User: The target is rubredoxin from Pseudomonadota: MGQPRFEGSYLGDRARLPDGARLECKICWWVYDPAEGDPVWQIEPGTPFTALPAHWRCPQCDGAADQFMVLGEDAA

The starting antibody Fv, numbered sequentially along each chain, is: VH: QVQLVQSGAEVKKPGASVKVSCKASGYTSTAYNMHWVRQAPGQGLEWMGYILPHSGYTKYAQNFQDRVTMTRDTSISTAYMELSRLRSDDTAVYYCARDGGRGGPSYFAYWGQGTTVTVSS VL: DIVMSQSPSSLSASVGDRVTITCKSSQSIYDSDLDKNFLAWYQQKPGKSPKLLIYWASTRESGVPDRFSGSGSGTDFTLTISSLQPEDFATYYCQQNGDGATFGQGTKLEIK

The two are predicted to dock like this:
């Protein structure tokens, strides 16, 4: 049931992410933390990953949202 | 122009701690992970971990998990690496490094000048 | 942890030679979704910080001469210098960054 480090999408189903889950870009290791939001994209604190704009991209490396992986300790 | 400038050389005794600083300029330092890599004399490179200055999130290499602390002060664009319970085999040059981050994959594209830490009795 | 093994440990060569250095990972670092390998190559001269040469296994960093090329996929990777120049005598490291970062032990390239 573990998430492979080198596989693409997180868990395969965005609807199953806990609202507080943190996700790491597998390309550059930048972490989206809902508690912090994303000031580059003007995403307010408290915004779950699944509520990000459809075309949101990693503010560090410009990687697509589907290249983000749930941090191991945050996996449901 | 990206610059990473590290604090000066340190001489320490076994059992002490060392805190190395890395001041970033030429970019928005809170937006990019800062990594720490060390190199013992005549040896290869060893990754120690990273900090994301925006949130303070850290991840440490397993070998350093119980001895390393990485912090930052965003007001002066400076990251810190502290290694505790030093032993003689911690003698090394310690580097800070930032990934490339420029719209593509991120590898260690920018390096500080290195800080020599010598641990001797 | 993913272990990176380089071969050879050291190498003597003359200016103008073609040089190859290999790097093997203990498990695949290929990502099928990205169609990329999480592998980089660095050059380091004595007393200097490392310099990034190649990322994604085969992409040259900006400013790196085209005599440097990278190849391979999965677990087996090669750095090639097609015509060795005097400034290329250095130590070379491979590095994976798919799961933490792990460097090979280095290959010292010396003038013959």
């Amino acid at each position: 049931m573990g998430q492979p480090r080198f596989e693409g999408s997180y868990l395969g189903d965005r609807a199953r992410l806990p609202d507080g889950a943190r996700l790491e870009c597998k390309i550059c290791w930048w972490v989206y933390d809902p508690a912090e939001g994303d000031p580059v994209w003007q995403i307010e604190p408290g915004t779950p990953f699944t509520a990000l704009p459809a075309h949101w991209r990693c503010p560090q490396c410009d990687g697509a949202a589907d290249q983000f992986m749930v941090l191991g300790e945050d996996a449901a | 122009q990206v610059q990473l400038v590290q604090s000066g050389a340190e001489v320490k005794k076994p059992g002490a701690s060392v805190k190395v600083s890395c001041k970033a300029s030429g970019y928005t330092s809170t937006a990019y992970n800062m990594h720490w890599v060390r190199q013992a004399p005549g040896q290869g490179l060893e990754w120690m971990g990273y900090i994301l200055p925006h949130s303070g999130y850290t991840k440490y290499a397993q070998n350093f998990q119980d001895r390393v602390t990485m912090t930052r002060d965003t007001s002066i664009s400076t990251a810190y690496m502290e290694l505790s319970r030093l032993r003689s085999d911690d003698t090394a040059v310690y580097y800070c490094a930032r990934d490339g981050g420029r719209g593509g994959p991120s590898y260690f594209a920018y390096w500080g000048q290195g800080t020599t830490v010598t641990v001797s009795s | 942890d993913i272990v990176m093994s380089q071969s050879p440990s050291s190498l003597s060569a003359s200016v103008g030679d073609r040089v190859t250095i290999t790097c093997k990972s203990s498990q695949s670092i290929y990502d099928s979704d990205l169609d990329k390998n999480f592998l980089a190559w660095y050059q380091q001269k004595p007393g200097k910080s490392p310099k990034l040469l190649i990322y994604w296994a085969s992409t040259r960093e900006s400013g790196v001469p085209d005599r440097f090329s990278g190849s391979g996929s999965g677990t087996d990777f090669t750095l090639t210098i097609s015509s060795l120049q005097p400034e290329d005598f250095a130590t070379y490291y491979c590095q994976q960054n798919g799961d933490g970062a792990t460097f090979g032990q280095g290959t010292k390239l010396e003038i013959k």

Advisor: Every complex here is modelled and every binding outcome predicted, not measured.

User: The first mutant is heavy-chain Ser55Arg/light-chain Leu34Ile. The serine rests against target Glu36, the leucine against target Lys26, Ile27 and Gln67. Does this pair improve or worsen binding?

Advisor: It is predicted to worsen it, so the starting design remains the baseline. No reliable arrangement of the complex emerges, leaving no contacts to show which change is responsible.

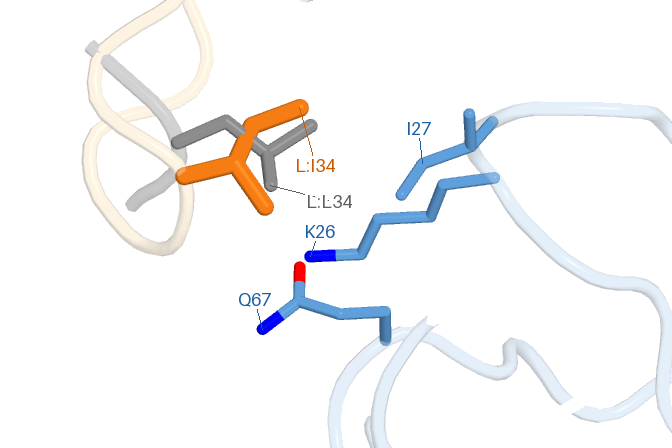
Light-chain Leu34Ile is shown with target Lys26, Ile27 and Gln67, with the old side chain gray, the new one orange and target residues blue. Only one of the repeated predictions is pictured each time, with dashes for its possible hydrogen bonds; the text goes by what most predictions agree on, which may be fewer bonds.

User: Light-chain Ile29 lies against target Phe6, while light-chain Gly98 grazes target Arg5 and Phe6. Is the binder improved by Ile29Val/Gly98Asp?

Advisor: It appears not; predicted binding hardly changes, and neither is kept. Neither new residue holds a contact, though heavy-chain Ser106 gains one with target Trp29, and light-chain Asp33 forms a salt bridge with target Lys26. The Phe6 contact may be dispensable, or these gains may offset its loss.

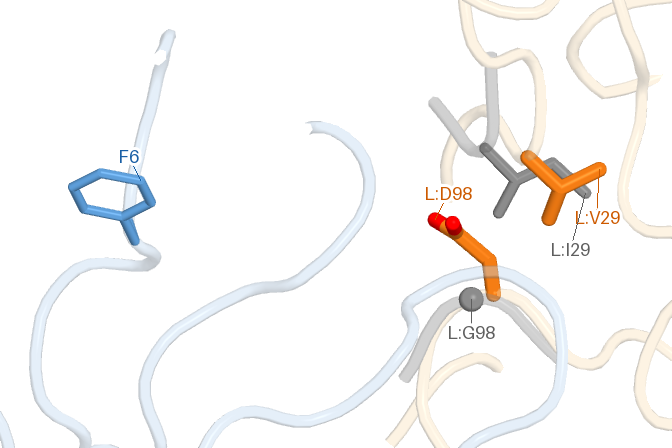
Light-chain Ile29Val/Gly98Asp is shown with target Phe6.

User: Heavy-chain His35 sits against target Trp29, which light-chain Gly100 only brushes. What's the effect of His35Ile/Gly100Leu?

Advisor: Negative, by prediction, so the baseline stays. The modelled complex is too uncertain to explain why or to separate the changes.

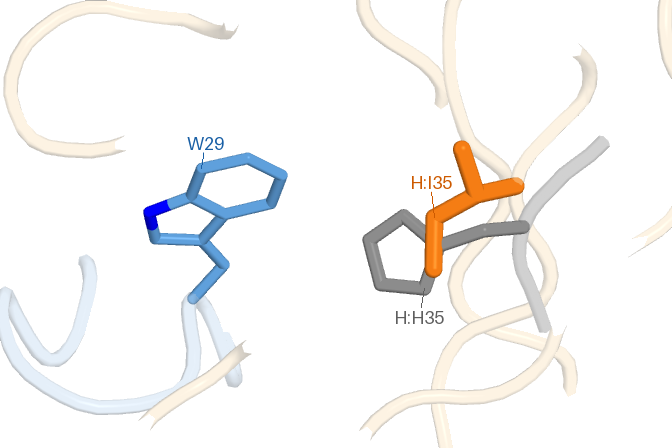
Heavy-chain His35Ile is shown with target Trp29.

User: Heavy-chain Ser106, in CDR-H3, contacts target Cys28. Might the Ser106Gly mutant bind more poorly?

Advisor: No; it is expected to bind better, and becomes the baseline. Glycine only skims target Ile27 and Cys28, but heavy-chain Arg102 now meets target Cys61 and Asp62, and heavy-chain Pro105 meets Ile27. Light-chain Asp33 loses its hydrogen bond to target Gln67, and light-chain Trp56 leaves Ile27. Glycine's small size and backbone freedom probably let the loop settle more favorably.

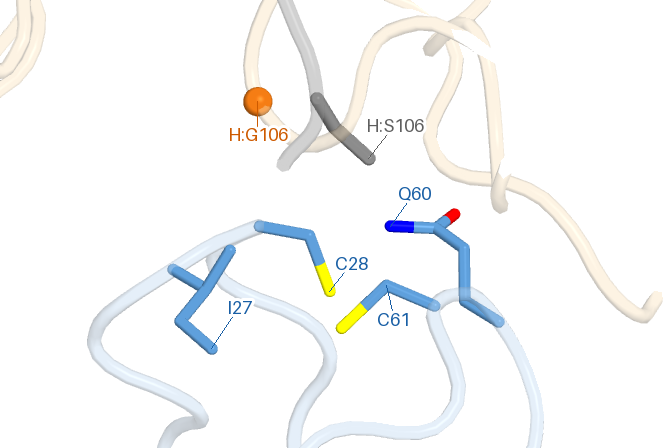
Heavy-chain Ser106Gly is shown with target Ile27, Cys28, Gln60 and Cys61.

User: Light-chain Asn97, in CDR-L3, borders target Trp29. Is Asn97Thr worse at binding than the baseline?

Advisor: Yes, it is predicted to be worse and is dropped. Threonine still touches Trp29, but CDR-H3 trades packing against target Ile27 and Cys61 for backbone hydrogen bonds to target Gln60 and Cys61. The branched side chain may disturb that loop's fit.

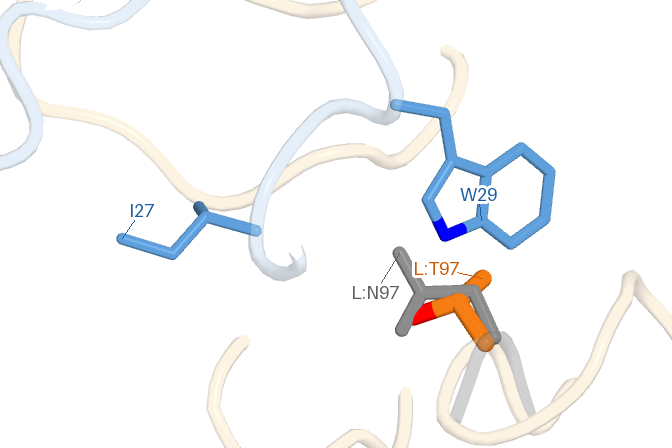
Light-chain Asn97Thr is shown with target Ile27 and Trp29.

User: Heavy-chain Ala31, in CDR-H1, scarcely reaches target Trp30 and Gln60, and light-chain Gly98 has no lasting contact. Judge Ala31Ile/Gly98Ser: does binding drop?

Advisor: No, predicted binding climbs, and both changes join the baseline. Isoleucine nestles against target Val40 and Pro59, and its backbone hydrogen-bonds to Trp30. The serine finds no partner, and light-chain Leu34 leaves target Lys26. Covering a hydrophobic patch plausibly helps, though neither change is tested alone.

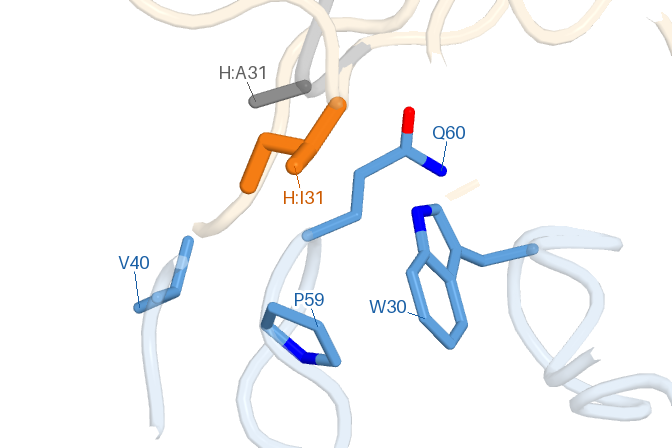
Heavy-chain Ala31Ile is shown with target Trp30, Val40, Pro59 and Gln60.

User: Heavy-chain Ser29 has no stable contact, while heavy-chain His35 flanks target Trp29. Can you tell me whether Ser29Phe/His35Ile improves or worsens binding?

Advisor: It greatly worsens predicted binding and is discarded. Neither new residue engages the target, and heavy-chain Asn33 stops packing against target Gln60. Both mutants containing His35Ile fare poorly, which casts suspicion on it without isolating it.

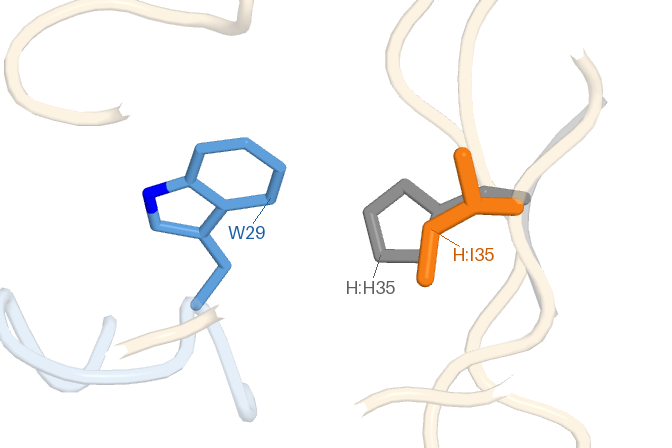
Heavy-chain His35Ile is shown with target Trp29.

User: Light-chain Ala101, in CDR-L3, just grazes target Trp29. Is the binder improved by Ala101Met?

Advisor: It appears not; computed binding is similar, so alanine stays. Methionine lies against Trp29 while heavy-chain His35 loses that contact, so one may simply replace the other.

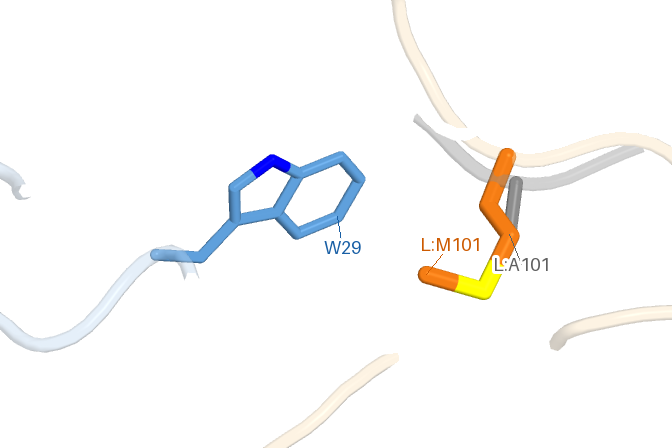
Light-chain Ala101Met is shown with target Trp29.

User: Light-chain Asp99 pairs with target Arg5 in the starting design but has no consistent contact in the baseline. What's the effect of Asp99Tyr?

Advisor: Neutral, as modelled, and it is not kept. Light-chain Leu34 regains target Lys26, but tyrosine finds no lasting partner, suggesting this position contributes little.

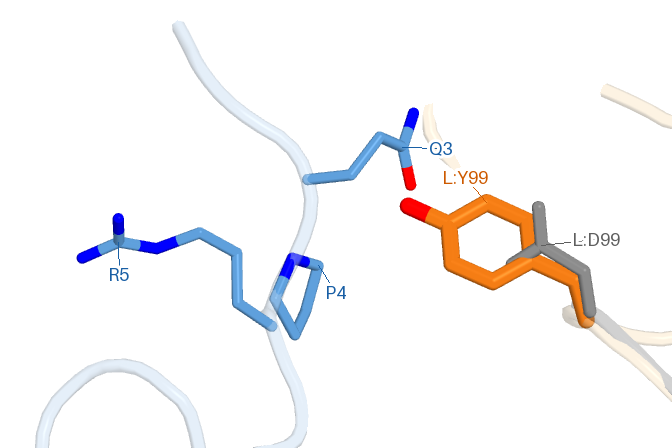
Light-chain Asp99Tyr is shown with target Gln3, Pro4 and Arg5.

User: Heavy-chain Leu52, in CDR-H2, rests on target Trp30 and Val31. Might Leu52Asn bind more poorly?

Advisor: Yes, much poorer binding is expected, so leucine stays. Asparagine hardly reaches either residue, and heavy-chain Ser55 loses target Glu36. A polar amide is probably a poor match for this hydrophobic surface.

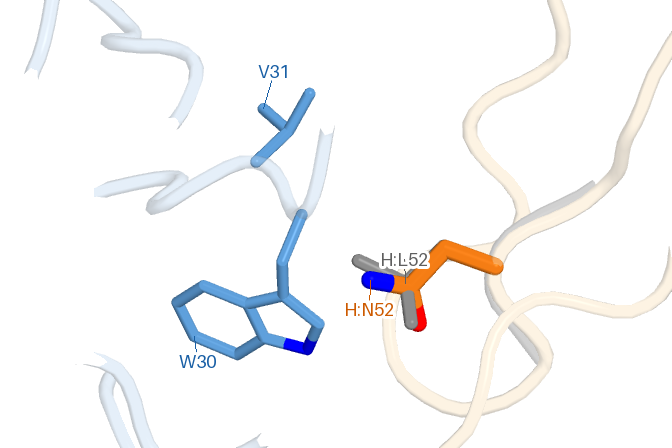
Heavy-chain Leu52Asn is shown with target Trp30 and Val31.

User: Heavy-chain Tyr50, in CDR-H2, lies against target Trp29 and hydrogen-bonds to its backbone and to target Glu24. Is Tyr50Lys worse than the baseline?

Advisor: Yes, far worse in predicted binding, and it is dropped. Lysine keeps both Trp29 interactions and forms a salt bridge with Glu24, yet heavy-chain Ile31 and Asn33 lose packing against target Pro59 and Gln60, respectively. Tyrosine's shape may support the surrounding fit in a way that charge pairing cannot.

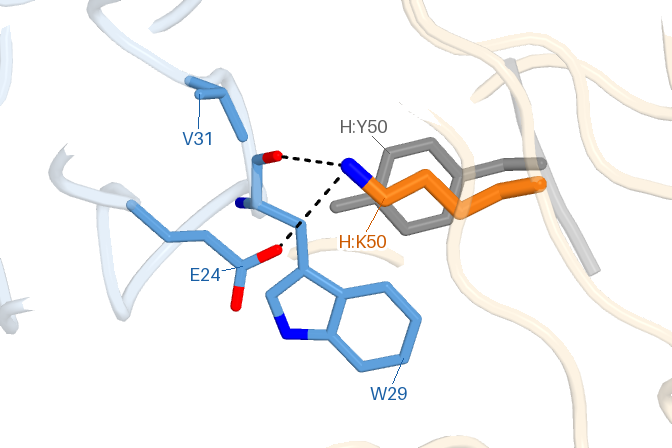
Heavy-chain Tyr50Lys is shown with target Glu24, Trp29 and Val31.

User: Heavy-chain Gly104, in CDR-H3, makes no regular target contact. Judge Gly104Ser: does binding drop?

Advisor: No, predicted binding holds steady, and the baseline stands. Serine also stays unengaged. Target Gln60 gains a backbone hydrogen bond with heavy-chain Arg102 and loses its bond with heavy-chain Asp99, perhaps an even trade.

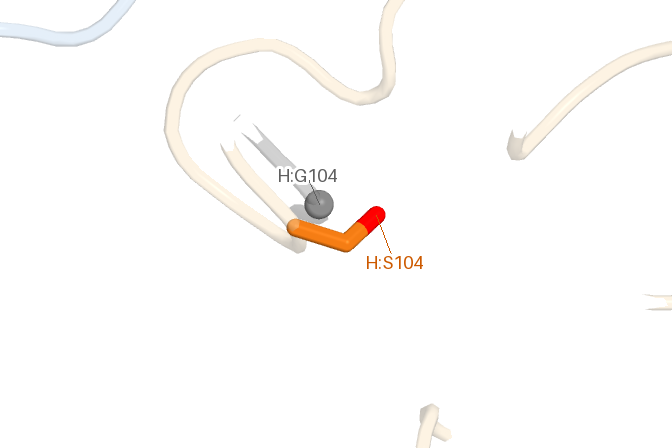
Heavy-chain Gly104Ser is shown with no target residue near enough to draw.

User: Heavy-chain Ser29Thr/Tyr50Trp replaces an unengaged serine and the tyrosine that holds target Glu24 and Trp29. Does it improve or worsen binding?

Advisor: It sharply worsens predicted binding and is set aside. The model gives no trustworthy placement, so contacts cannot explain the loss or assign it to either change.

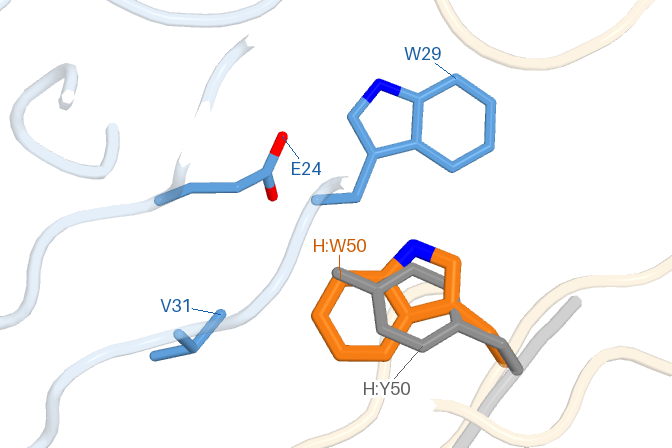
Heavy-chain Tyr50Trp is shown with target Glu24, Trp29 and Val31.

User: Heavy-chain Arg102 lies along target Cys61 and Asp62, forming a salt bridge with the latter. Is the binder improved by Arg102Tyr?

Advisor: It appears not; predicted binding worsens greatly, so arginine stays. Tyrosine touches Asp62 and makes a backbone hydrogen bond with target Gln60, but the salt bridge and Cys61 contact disappear, and heavy-chain Ile31 leaves target Pro59. A rigid, neutral ring probably suits this acidic spot poorly.

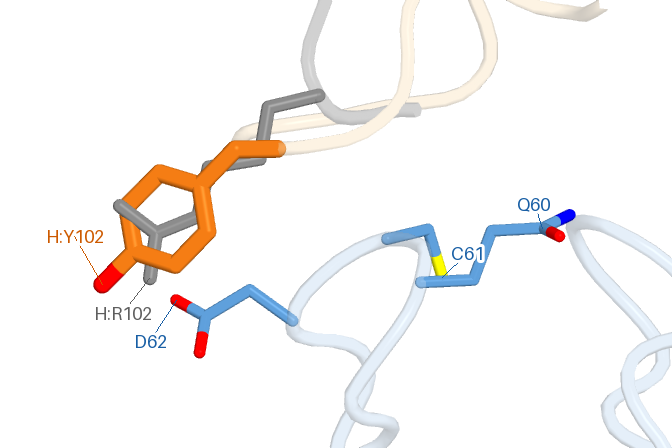
Heavy-chain Arg102Tyr is shown with target Gln60, Cys61 and Asp62.

User: Heavy-chain Leu52 covers target Trp30 and Val31. What's the effect of Leu52Tyr?

Advisor: Negative, by prediction, so it is not kept. Tyrosine retains only Trp30, and hydrogen bonds vanish between heavy-chain Ile31 and Trp30 and between heavy-chain Asn33 and target Trp29. The larger ring may push its neighbors out of position.

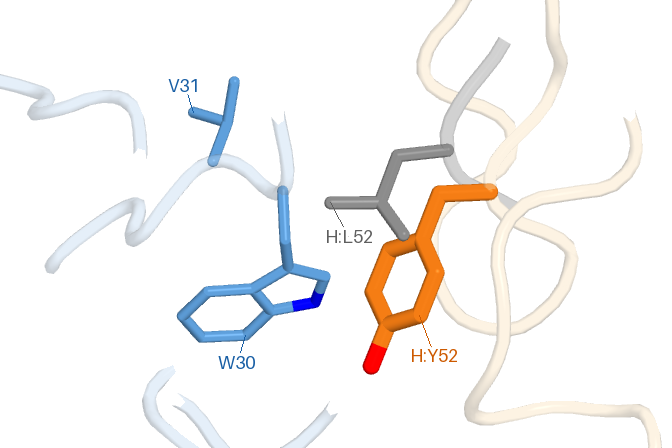
Heavy-chain Leu52Tyr is shown with target Trp30 and Val31.

User: Heavy-chain Tyr50 hydrogen-bonds to target Glu24 and Trp29, and light-chain Asp33 forms a salt bridge with target Lys26. Might Tyr50Trp/Asp33Glu bind more poorly?

Advisor: Yes, far poorer binding is expected, and the baseline stays. Glutamate preserves the salt bridge. Tryptophan contacts target Trp29 and Val31 but makes neither hydrogen bond, and heavy-chain Arg102 loses target Cys61. Bulkier and lacking the hydroxyl, tryptophan is the likelier cause, although it is never tried alone.

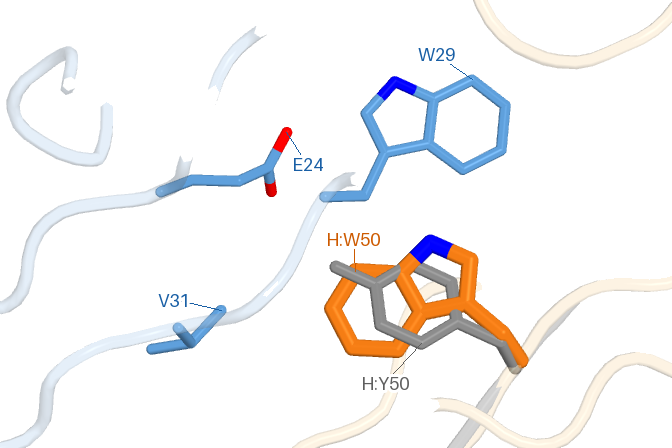
Heavy-chain Tyr50Trp is shown with target Glu24, Trp29 and Val31.

User: Heavy-chain Arg102 engages target Cys61 and Asp62, while light-chain Asp99 has no firm partner. Is Arg102Lys/Asp99Tyr worse at binding than the baseline?

Advisor: No, they are predicted to be comparable, and neither change is adopted. Tyrosine merely brushes target Gln3. Lysine touches Cys61 and Asp62 without a salt bridge, suggesting that a long, flexible, positive side chain matters more than that particular bond.

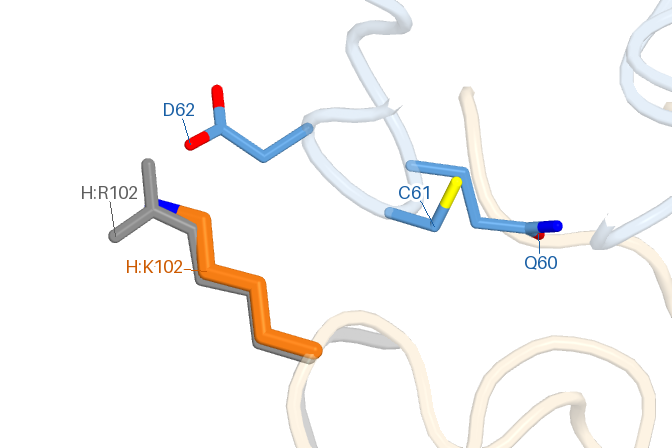
Heavy-chain Arg102Lys is shown with target Gln60, Cys61 and Asp62.

User: Which design is best overall?

Advisor: The one carrying heavy-chain Ala31Ile/Ser106Gly and light-chain Gly98Ser. It is predicted to bind far better than the start, with moderate confidence in its modelled interface.

Its sequence is: VH: QVQLVQSGAEVKKPGASVKVSCKASGYTSTIYNMHWVRQAPGQGLEWMGYILPHSGYTKYAQNFQDRVTMTRDTSISTAYMELSRLRSDDTAVYYCARDGGRGGPGYFAYWGQGTTVTVSS VL: DIVMSQSPSSLSASVGDRVTITCKSSQSIYDSDLDKNFLAWYQQKPGKSPKLLIYWASTRESGVPDRFSGSGSGTDFTLTISSLQPEDFATYYCQQNSDGATFGQGTKLEIK

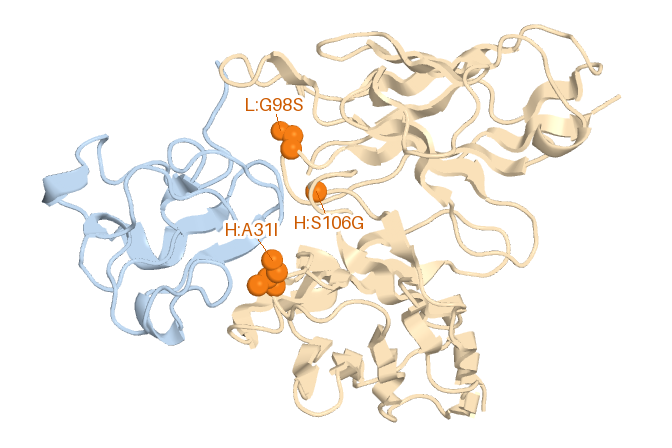
The final complex is shown with the target pale blue, the binder pale orange and side chains that differ from the start as orange spheres.

User: What does this target want from a binder?

Advisor: The predictions favor surrounding target Trp29 with heavy-chain His35, Trp47 and Tyr50 and light-chain Asn97, while heavy-chain Asn33 and Tyr50 hydrogen-bond to its backbone. Aliphatic side chains appear to suit the nearby hydrophobic surface: heavy-chain Leu52 on target Trp30 and Val31, and probably heavy-chain Ile31 on target Val40 and Pro59.

In CDR-H3, they favor glycine at 106 and arginine or lysine at 102, beside target Asp62. Charges also pair elsewhere, with light-chain Asp31 and Asp33 meeting target Lys26, and heavy-chain Lys59 meeting target Glu24.

They disfavor a small polar or bulky aromatic residue at heavy-chain 52, lysine at heavy-chain 50, tyrosine at heavy-chain 102 and threonine at light-chain 97. Heavy-chain His35Ile and Tyr50Trp also look worth avoiding, though that evidence comes only from paired changes.